Side-chain changes in a minibinder against a SocA-like antitoxin

The target is a bacterial antitoxin SocA-like Panacea domain-containing protein.

Target sequence: MDILKLAYHIINEKNLPYLNHLKLQKLLYYIQSWHLVFRGQPLFEDYFEAWVHGPVARKVYAYIKTYVSANRWSKLKPDPEMGDNVQDTLDPEQMEIIEDVLQEYGDKTSYHLECLTHREKPWLEARGRLSETESCTNCIDNKTMLKYYTSLLDA

Starting binder sequence: SKLLSKKEILKEVRKYVKQQEKALKKSGGKNAFQILIDFVKPVRKLLKENGAPEDFQKKALSLLYNSKREFRASQ

Backbone model:
């Protein structure tokens, strides 16, 4: 599916506490990760890049930069004219994965989510030898995401 | 040791589904994703220990996921 359709849906319909661009990116990243685990396929064709503050989908970054004049820490506000109906695009299991991710991660701060991704193999592997503060656009490998998050289901 | 049949495996999985339902009711739906993970782990172990084929593993795990989805719909 188009990642922007889900981004609009989260901004407009979910009423999450203090949703900013950084938090939105992490929520989309975790939705992709757990969809890989439970469905064996990516939900989005877009890749996440291993930026300093955690995973970023560039298409979402470009949207926020174009249509939201606020910085990445500013609260995102609903815009009904930008919304789309994801329910016509997604099956019930996919909607349940999204709801599970939003329930698990949606009450966490963007900083807490950043710290989580910084400790996890997919972001770390994509960073390689870069320092914590070095910028990059290295893609996070969907195969690593699948393997790592599946391993969290092992007893 | 003896491997369980598909029928025996499903019987064990349904016990986990009932435990998940109790946990979901007790929590009022809070932490539902973590509750799911807590029961997915032992079910995955059971399936691996018995050499269950991938399509059967998906069927067995779907029982946990469908039960949680139905609980959420009933809230």

Every structure and every effect on binding described here is a computer prediction, and none has been measured.

1. What happens when the starting binder takes Gly29→Ser/Phe33→Trp/Leu36→Glu/Arg72→Met? The variant is predicted to impair binding severely and cannot be placed reliably on the target. Originally, binder Phe33 rests against target Trp34, Phe38, Asp100 and Glu104, while binder Arg72 forms salt bridges with target Glu96 and Asp100. Methionine cannot keep those bridges, and the new glutamate may repel target Asp100, but the changes cannot be judged separately.

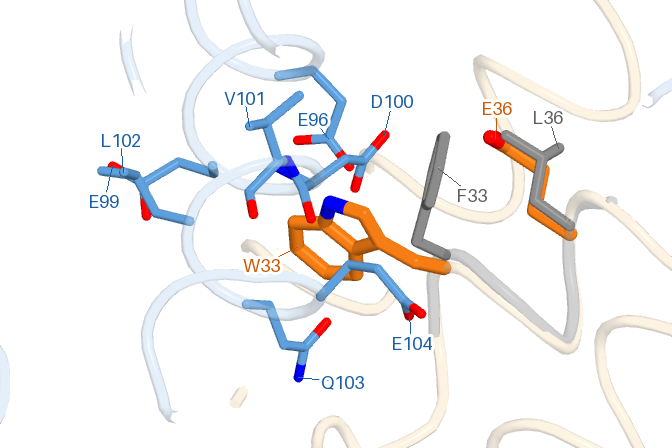
Phe33→Trp and Leu36→Glu overlaid on the earlier pose near target Asp100 and Glu104, with old side chains gray, new ones orange and target residues blue. These views use one predicted model apiece and draw its polar contacts as dashes; only those that persist from model to model count as bonds in the text.

2. How does the binder fare with Ala32→Lys/Lys68→Glu? The calculation strongly disfavors the pair and finds no dependable complex. Binder Ala32 only grazes target Gln103, whereas binder Lys68, on helix 3, pairs with target Glu96 and Asp100. Reversing that charge plausibly turns attraction into repulsion, although the longer side chain at 32 may contribute.

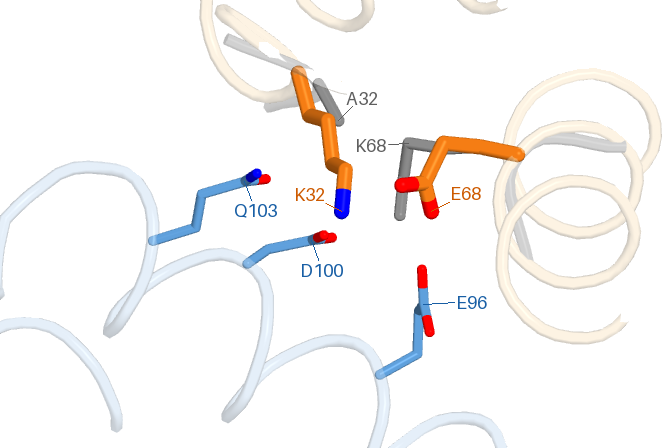
Lys68→Glu and Ala32→Lys overlaid on the earlier pose, with target Glu96, Asp100 and Gln103.

3. What does Arg72→Tyr do alone, on the binder's helix 3? It is predicted to impair binding greatly, leaving the binder's position uncertain. The arginine bridges to target Glu96 and Asp100 and hydrogen-bonds to target Gln103. Tyrosine can hydrogen-bond but is neutral, which suggests that the starting design depends on charge pairing here.

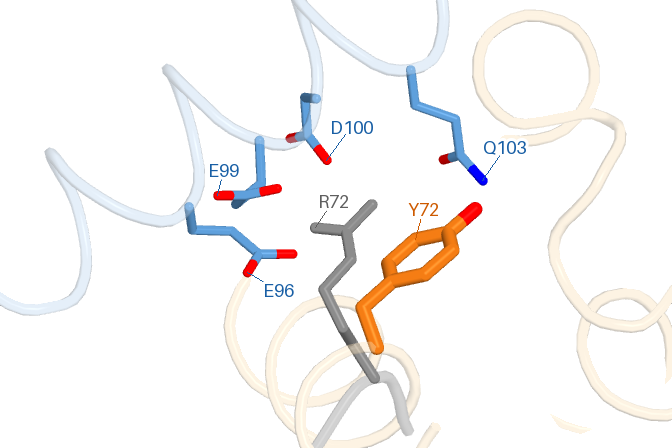
Arg72→Tyr overlaid on the earlier pose, with target Glu96, Glu99, Asp100 and Gln103.

4. What follows from Lys30→Arg/Phe33→Ile/Arg44→Gln/Tyr65→Asn in the binder? This variant is heavily disfavored, and its contacts cannot be established. In the running best, binder Arg44 lies against target Leu153 and pairs with Asp154, while binder Tyr65 hydrogen-bonds to target Asp100 and the Ile97 backbone. Losing a charge and two aromatic rings could loosen several parts of the interface at once.

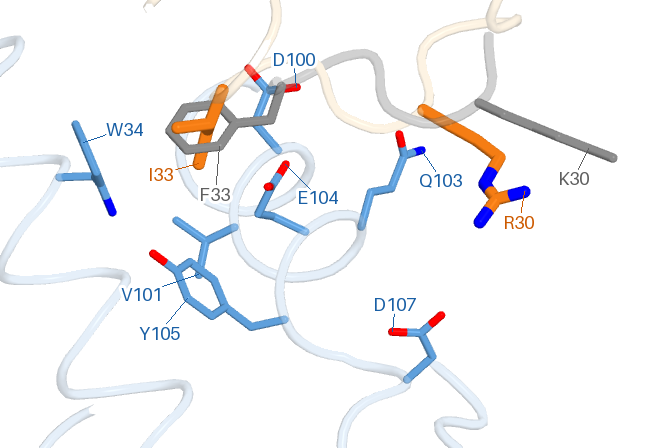
Phe33→Ile and Lys30→Arg, with target Trp34, Asp100, Gln103 and Glu104.

5. How is a binder with Lys30→Tyr/Ala32→Ser/Gln34→Tyr/Arg44→Met judged? Binding is predicted to be badly impaired, with no trustworthy arrangement of the chains. The first three positions originally just brush target Gln103 or Glu104. Methionine at 44 could still offer a nonpolar surface to target Leu153 but no salt bridge to Asp154. That loss may matter, as may the added rings.

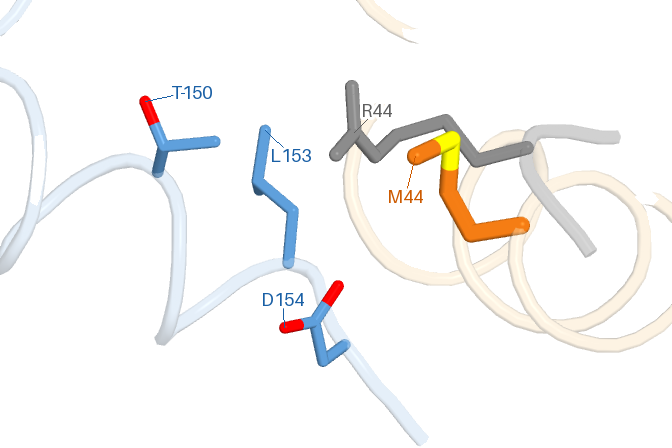
Arg44→Met, with target Thr150, Leu153 and Asp154.

6. What about the binder changes Ala32→Met/Arg72→Ala? The calculation disfavors them by a wide margin and cannot settle the binder in place. Alanine has neither the reach nor the charge that lets arginine engage target Glu96, Asp100 and Gln103. Methionine might also crowd target Gln103, so the cause remains ambiguous.

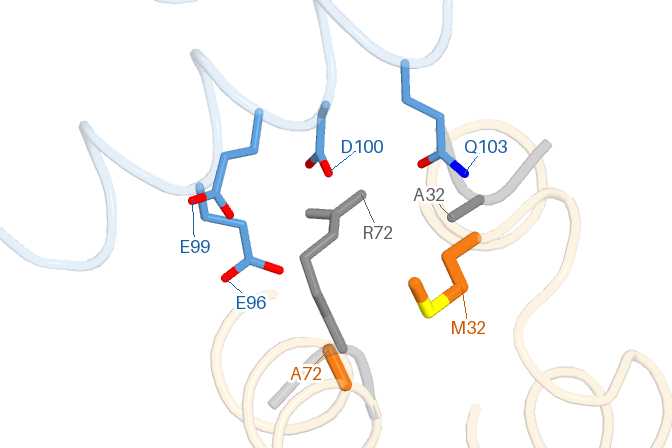
Arg72→Ala and Ala32→Met, with target Glu96, Glu99, Asp100 and Gln103.

7. What is the effect of Gly29→His, in the loop before the binder's helix 2? Predicted binding is essentially unchanged, and the starting design remains the running best. Both residues make a backbone hydrogen bond to target Gln103. The new side chain appears to be tolerated without adding anything.

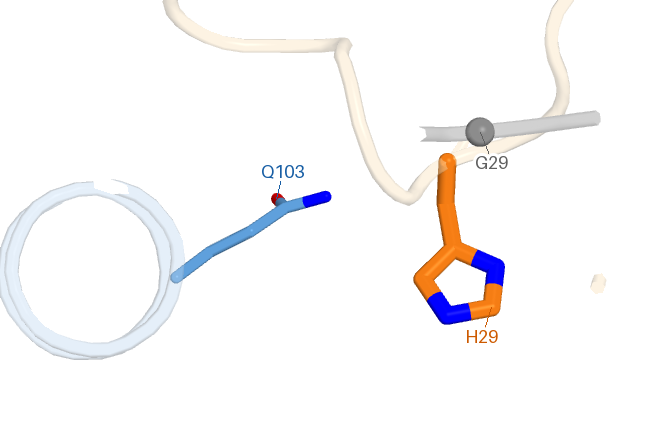
Gly29→His, with target Gln103.

8. Where does Phe33→Tyr/Arg44→Met/Lys48→Glu/Arg69→Leu leave the binder? It is strongly disfavored, with no credible bound structure. Binder Arg44 and Lys48 both pair with target Asp154 in the running best, and this variant removes both positive charges while placing an acid nearby. That is a plausible cause, but it also adds a hydroxyl near target Trp34 and Phe38 and replaces the arginine resting on target Pro92 and Glu96.

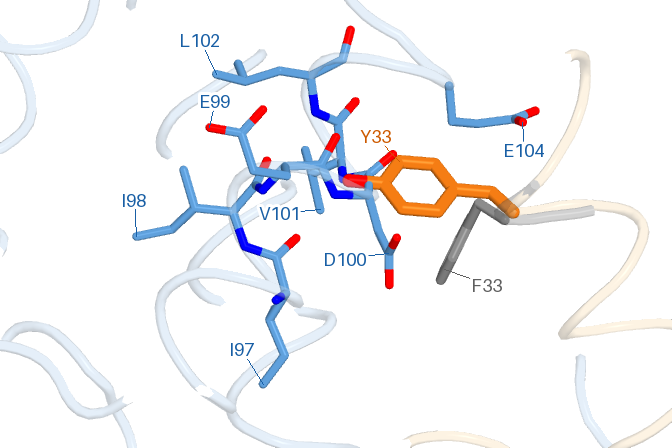
Phe33→Tyr overlaid on the earlier pose, with target Asp100, Val101 and Glu104.

9. How does the binder respond to Phe33→Leu/Tyr65→Lys? The pair is predicted to improve binding and becomes the running best. On helix 2, Leu33 keeps the phenylalanine's contacts with target Trp34, Phe38, Asp100 and Glu104. On helix 3, Lys65 gives up the tyrosine's hydrogen bonds and only skims target Phe38, Glu93 and Glu96. Elsewhere, binder Asn31 and Ala32 gain backbone hydrogen bonds to target Gln103, and binder Leu36 settles against target Phe38. Slimmer side chains may allow a closer fit, and lysine may suit the acidic surroundings, but neither change can be credited alone.

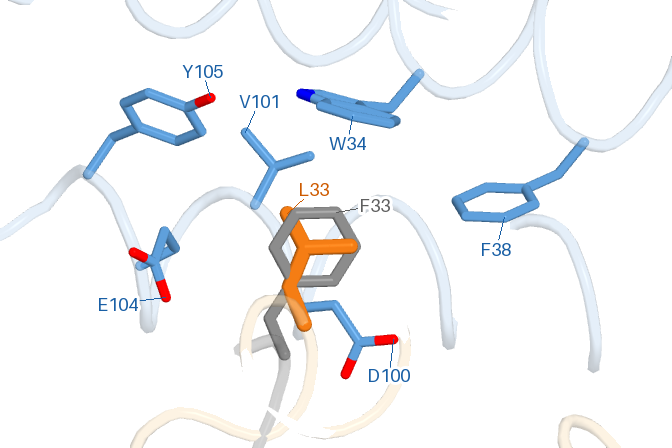
Phe33→Leu, with target Trp34, Phe38, Asp100 and Glu104.

10. What does Arg72→Tyr do in this new running best? It is predicted to impair binding and is not kept. Here the arginine forms salt bridges with target Glu96, Glu99 and Asp100, whereas the tyrosine finds no lasting partner. Binder Arg69 also loses a backbone hydrogen bond to target Glu96. The charge seems to be surrendered for nothing in return.

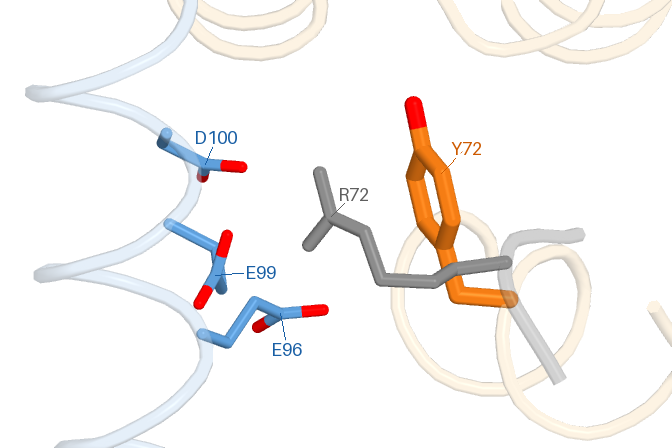
Arg72→Tyr, with target Glu96, Glu99 and Asp100.

11. What comes of Ala32→Thr/Val40→Ile/Glu70→Lys/Arg72→Tyr in the binder? The calculation favors this variant, and all four changes are carried forward. Thr32 hydrogen-bonds to target Asp100 and Gln103, where alanine had only a backbone bond to Gln103. Ile40 meets target Leu153 as valine did, and position 70 has no consistent contact before or after. Binder Arg69 again loses its backbone bond, but Tyr72 now lies along target Glu96 and Glu99 and hydrogen-bonds to Asp100. Since tyrosine alone is disfavored, its companions presumably reposition it or compensate for the lost arginine.

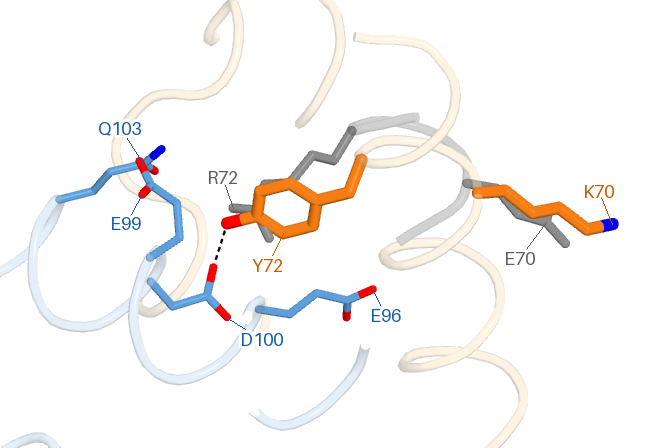
Arg72→Tyr and Glu70→Lys, with target Glu96, Glu99, Asp100 and Gln103.

12. How does Asn31→Tyr/Thr32→Tyr/Lys41→Glu/Tyr72→Lys affect the binder? A large impairment of binding is predicted, and the complex becomes too uncertain to read. The variant replaces the threonine bonded to target Asp100 and Gln103 with a bulky ring, and removes the ring lying on target Glu96 and Glu99. It also reverses a charge beside target Asp154. Any of these could contribute.

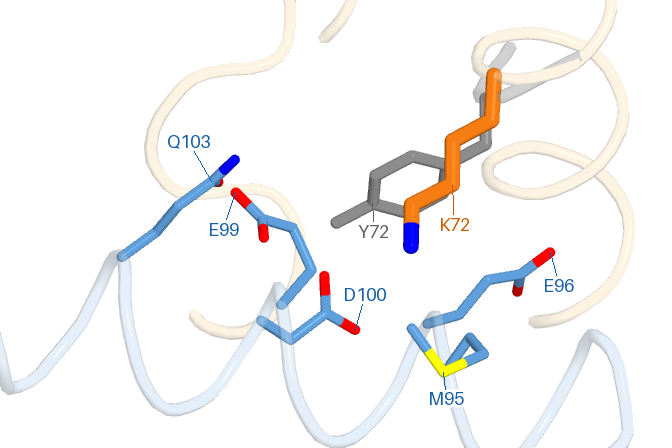
Tyr72→Lys overlaid on the earlier pose, with target Glu96, Glu99 and Asp100.

13. What happens with Leu24→Tyr, on the binder's helix 1? The change is favored by the calculation and joins the running best. Neither residue makes sustained contact with the target, yet binder Lys68 gains close contact with target Asp100, and binder Arg69 with target Glu93. A shift in the binder's helices is possible, but the contacts do not directly explain the gain.

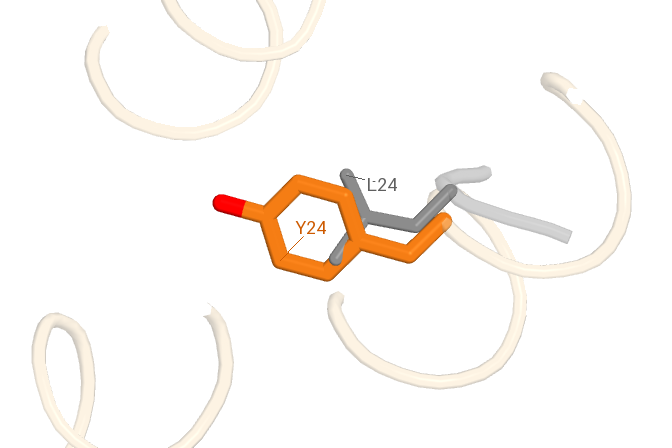
Leu24→Tyr, with no target residue near enough to be drawn.

14. What does Lys41→Glu do by itself, on the binder's helix 2? It is predicted to impair binding sharply, and no reliable placement emerges. The lysine lies against Leu153, Asp154 and Ala155 at the end of the target chain, where a glutamate would probably be repelled. This change may therefore be enough to account for the result of variant 12.

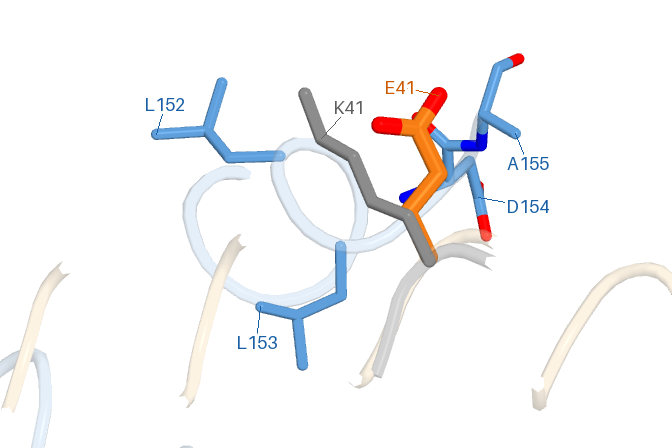
Lys41→Glu overlaid on the earlier pose, with target Leu153, Asp154 and Ala155.

15. How does a binder with Thr32→Ala/Gln34→Arg/Lys68→Leu/Tyr72→Arg compare? The calculation strongly disfavors it. Salt bridges do appear, from binder Arg34 to target Glu104, binder Arg69 to target Glu93, and binder Arg72 to target Glu96 and Asp100. However, Ala32 lacks the threonine's hydrogen bonds, Leu68 loses the lysine's hold on target Glu96 and Asp100, and the loop's bond to target Gln103 moves from binder Gly29 to Asn31. The new charge pairs apparently do not make up for what is lost.

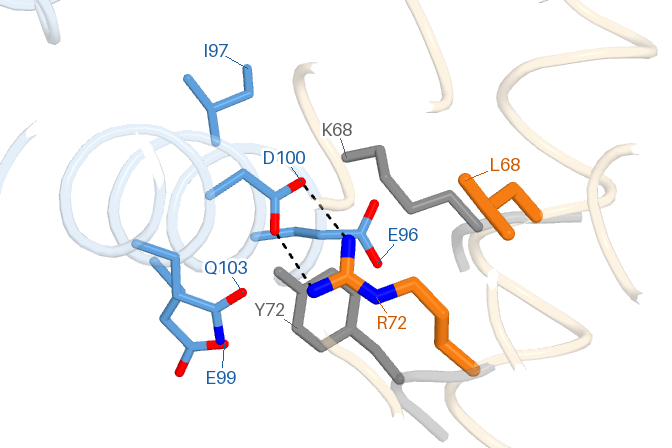
Tyr72→Arg and Lys68→Leu, with target Glu96, Glu99 and Asp100.

16. What results from Ile37→Arg, on the binder's helix 2? Binding is predicted to be severely impaired, with no convincing fit to the target. The isoleucine nestles against target Trp34 and Leu153. A long, charged side chain probably suits this hydrophobic spot poorly, despite the acids around it.

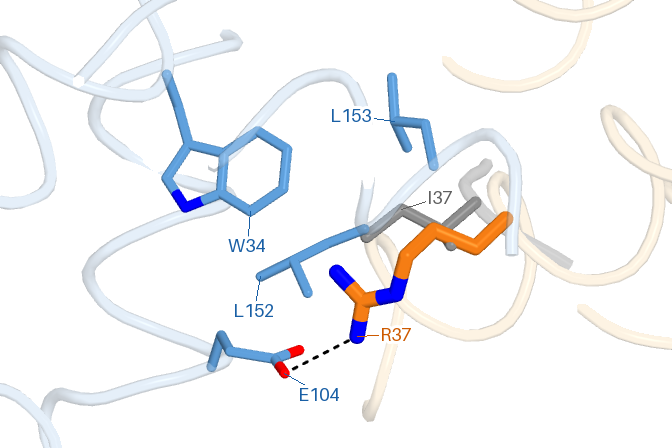
Ile37→Arg, with target Trp34, Glu104, Leu152 and Leu153.

The best design overall is variant 13, which carries Leu24→Tyr/Ala32→Thr/Phe33→Leu/Val40→Ile/Tyr65→Lys/Glu70→Lys/Arg72→Tyr. It is predicted to bind far better than the starting design, and its interface is modelled with confidence.

Final binder sequence: SKLLSKKEILKEVRKYVKQQEKAYKKSGGKNTLQILIDFIKPVRKLLKENGAPEDFQKKALSLLKNSKRKFYASQ

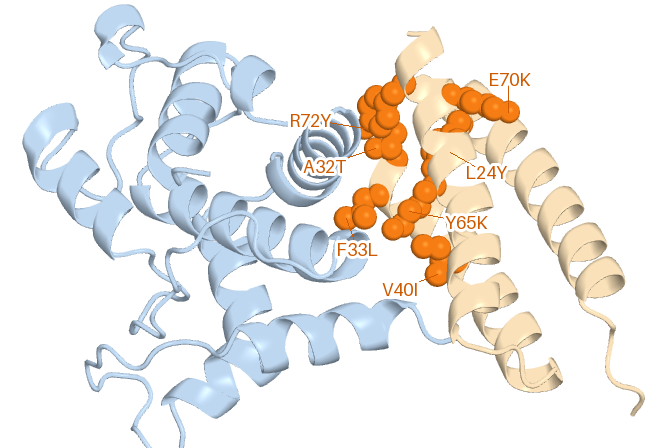
The whole final complex, with the target pale blue, the binder pale orange and side chains that differ from the start as orange spheres.

Against this target, the predictions favor a nonpolar face on the binder's helix 2, where Leu33, Leu36, Ile37 and Ile40 together cover target Trp34, Phe38 and Leu153. Beside it, they favor a small hydrogen-bonding residue such as binder Thr32, which reaches target Asp100 and Gln103 and is supported by the loop's backbone bond at position 29.

Around that face, the predictions favor positive charge. Binder Lys41 and Arg44 meet the target's chain end around Asp154, while binder Lys65, Lys68 and Arg69 pair with the target's acidic stretch of Glu93, Glu96 and Asp100. Binder position 72 depends on context, since tyrosine is favored over arginine only when it arrives with Thr32, Ile40 and Lys70. Binder Tyr24 seems to help indirectly.

The calculation argues against an acid at binder position 41 and an arginine at hydrophobic position 37. Variants that remove the positive charge at 44 or 68 are also disfavored, although that evidence comes only from combined changes.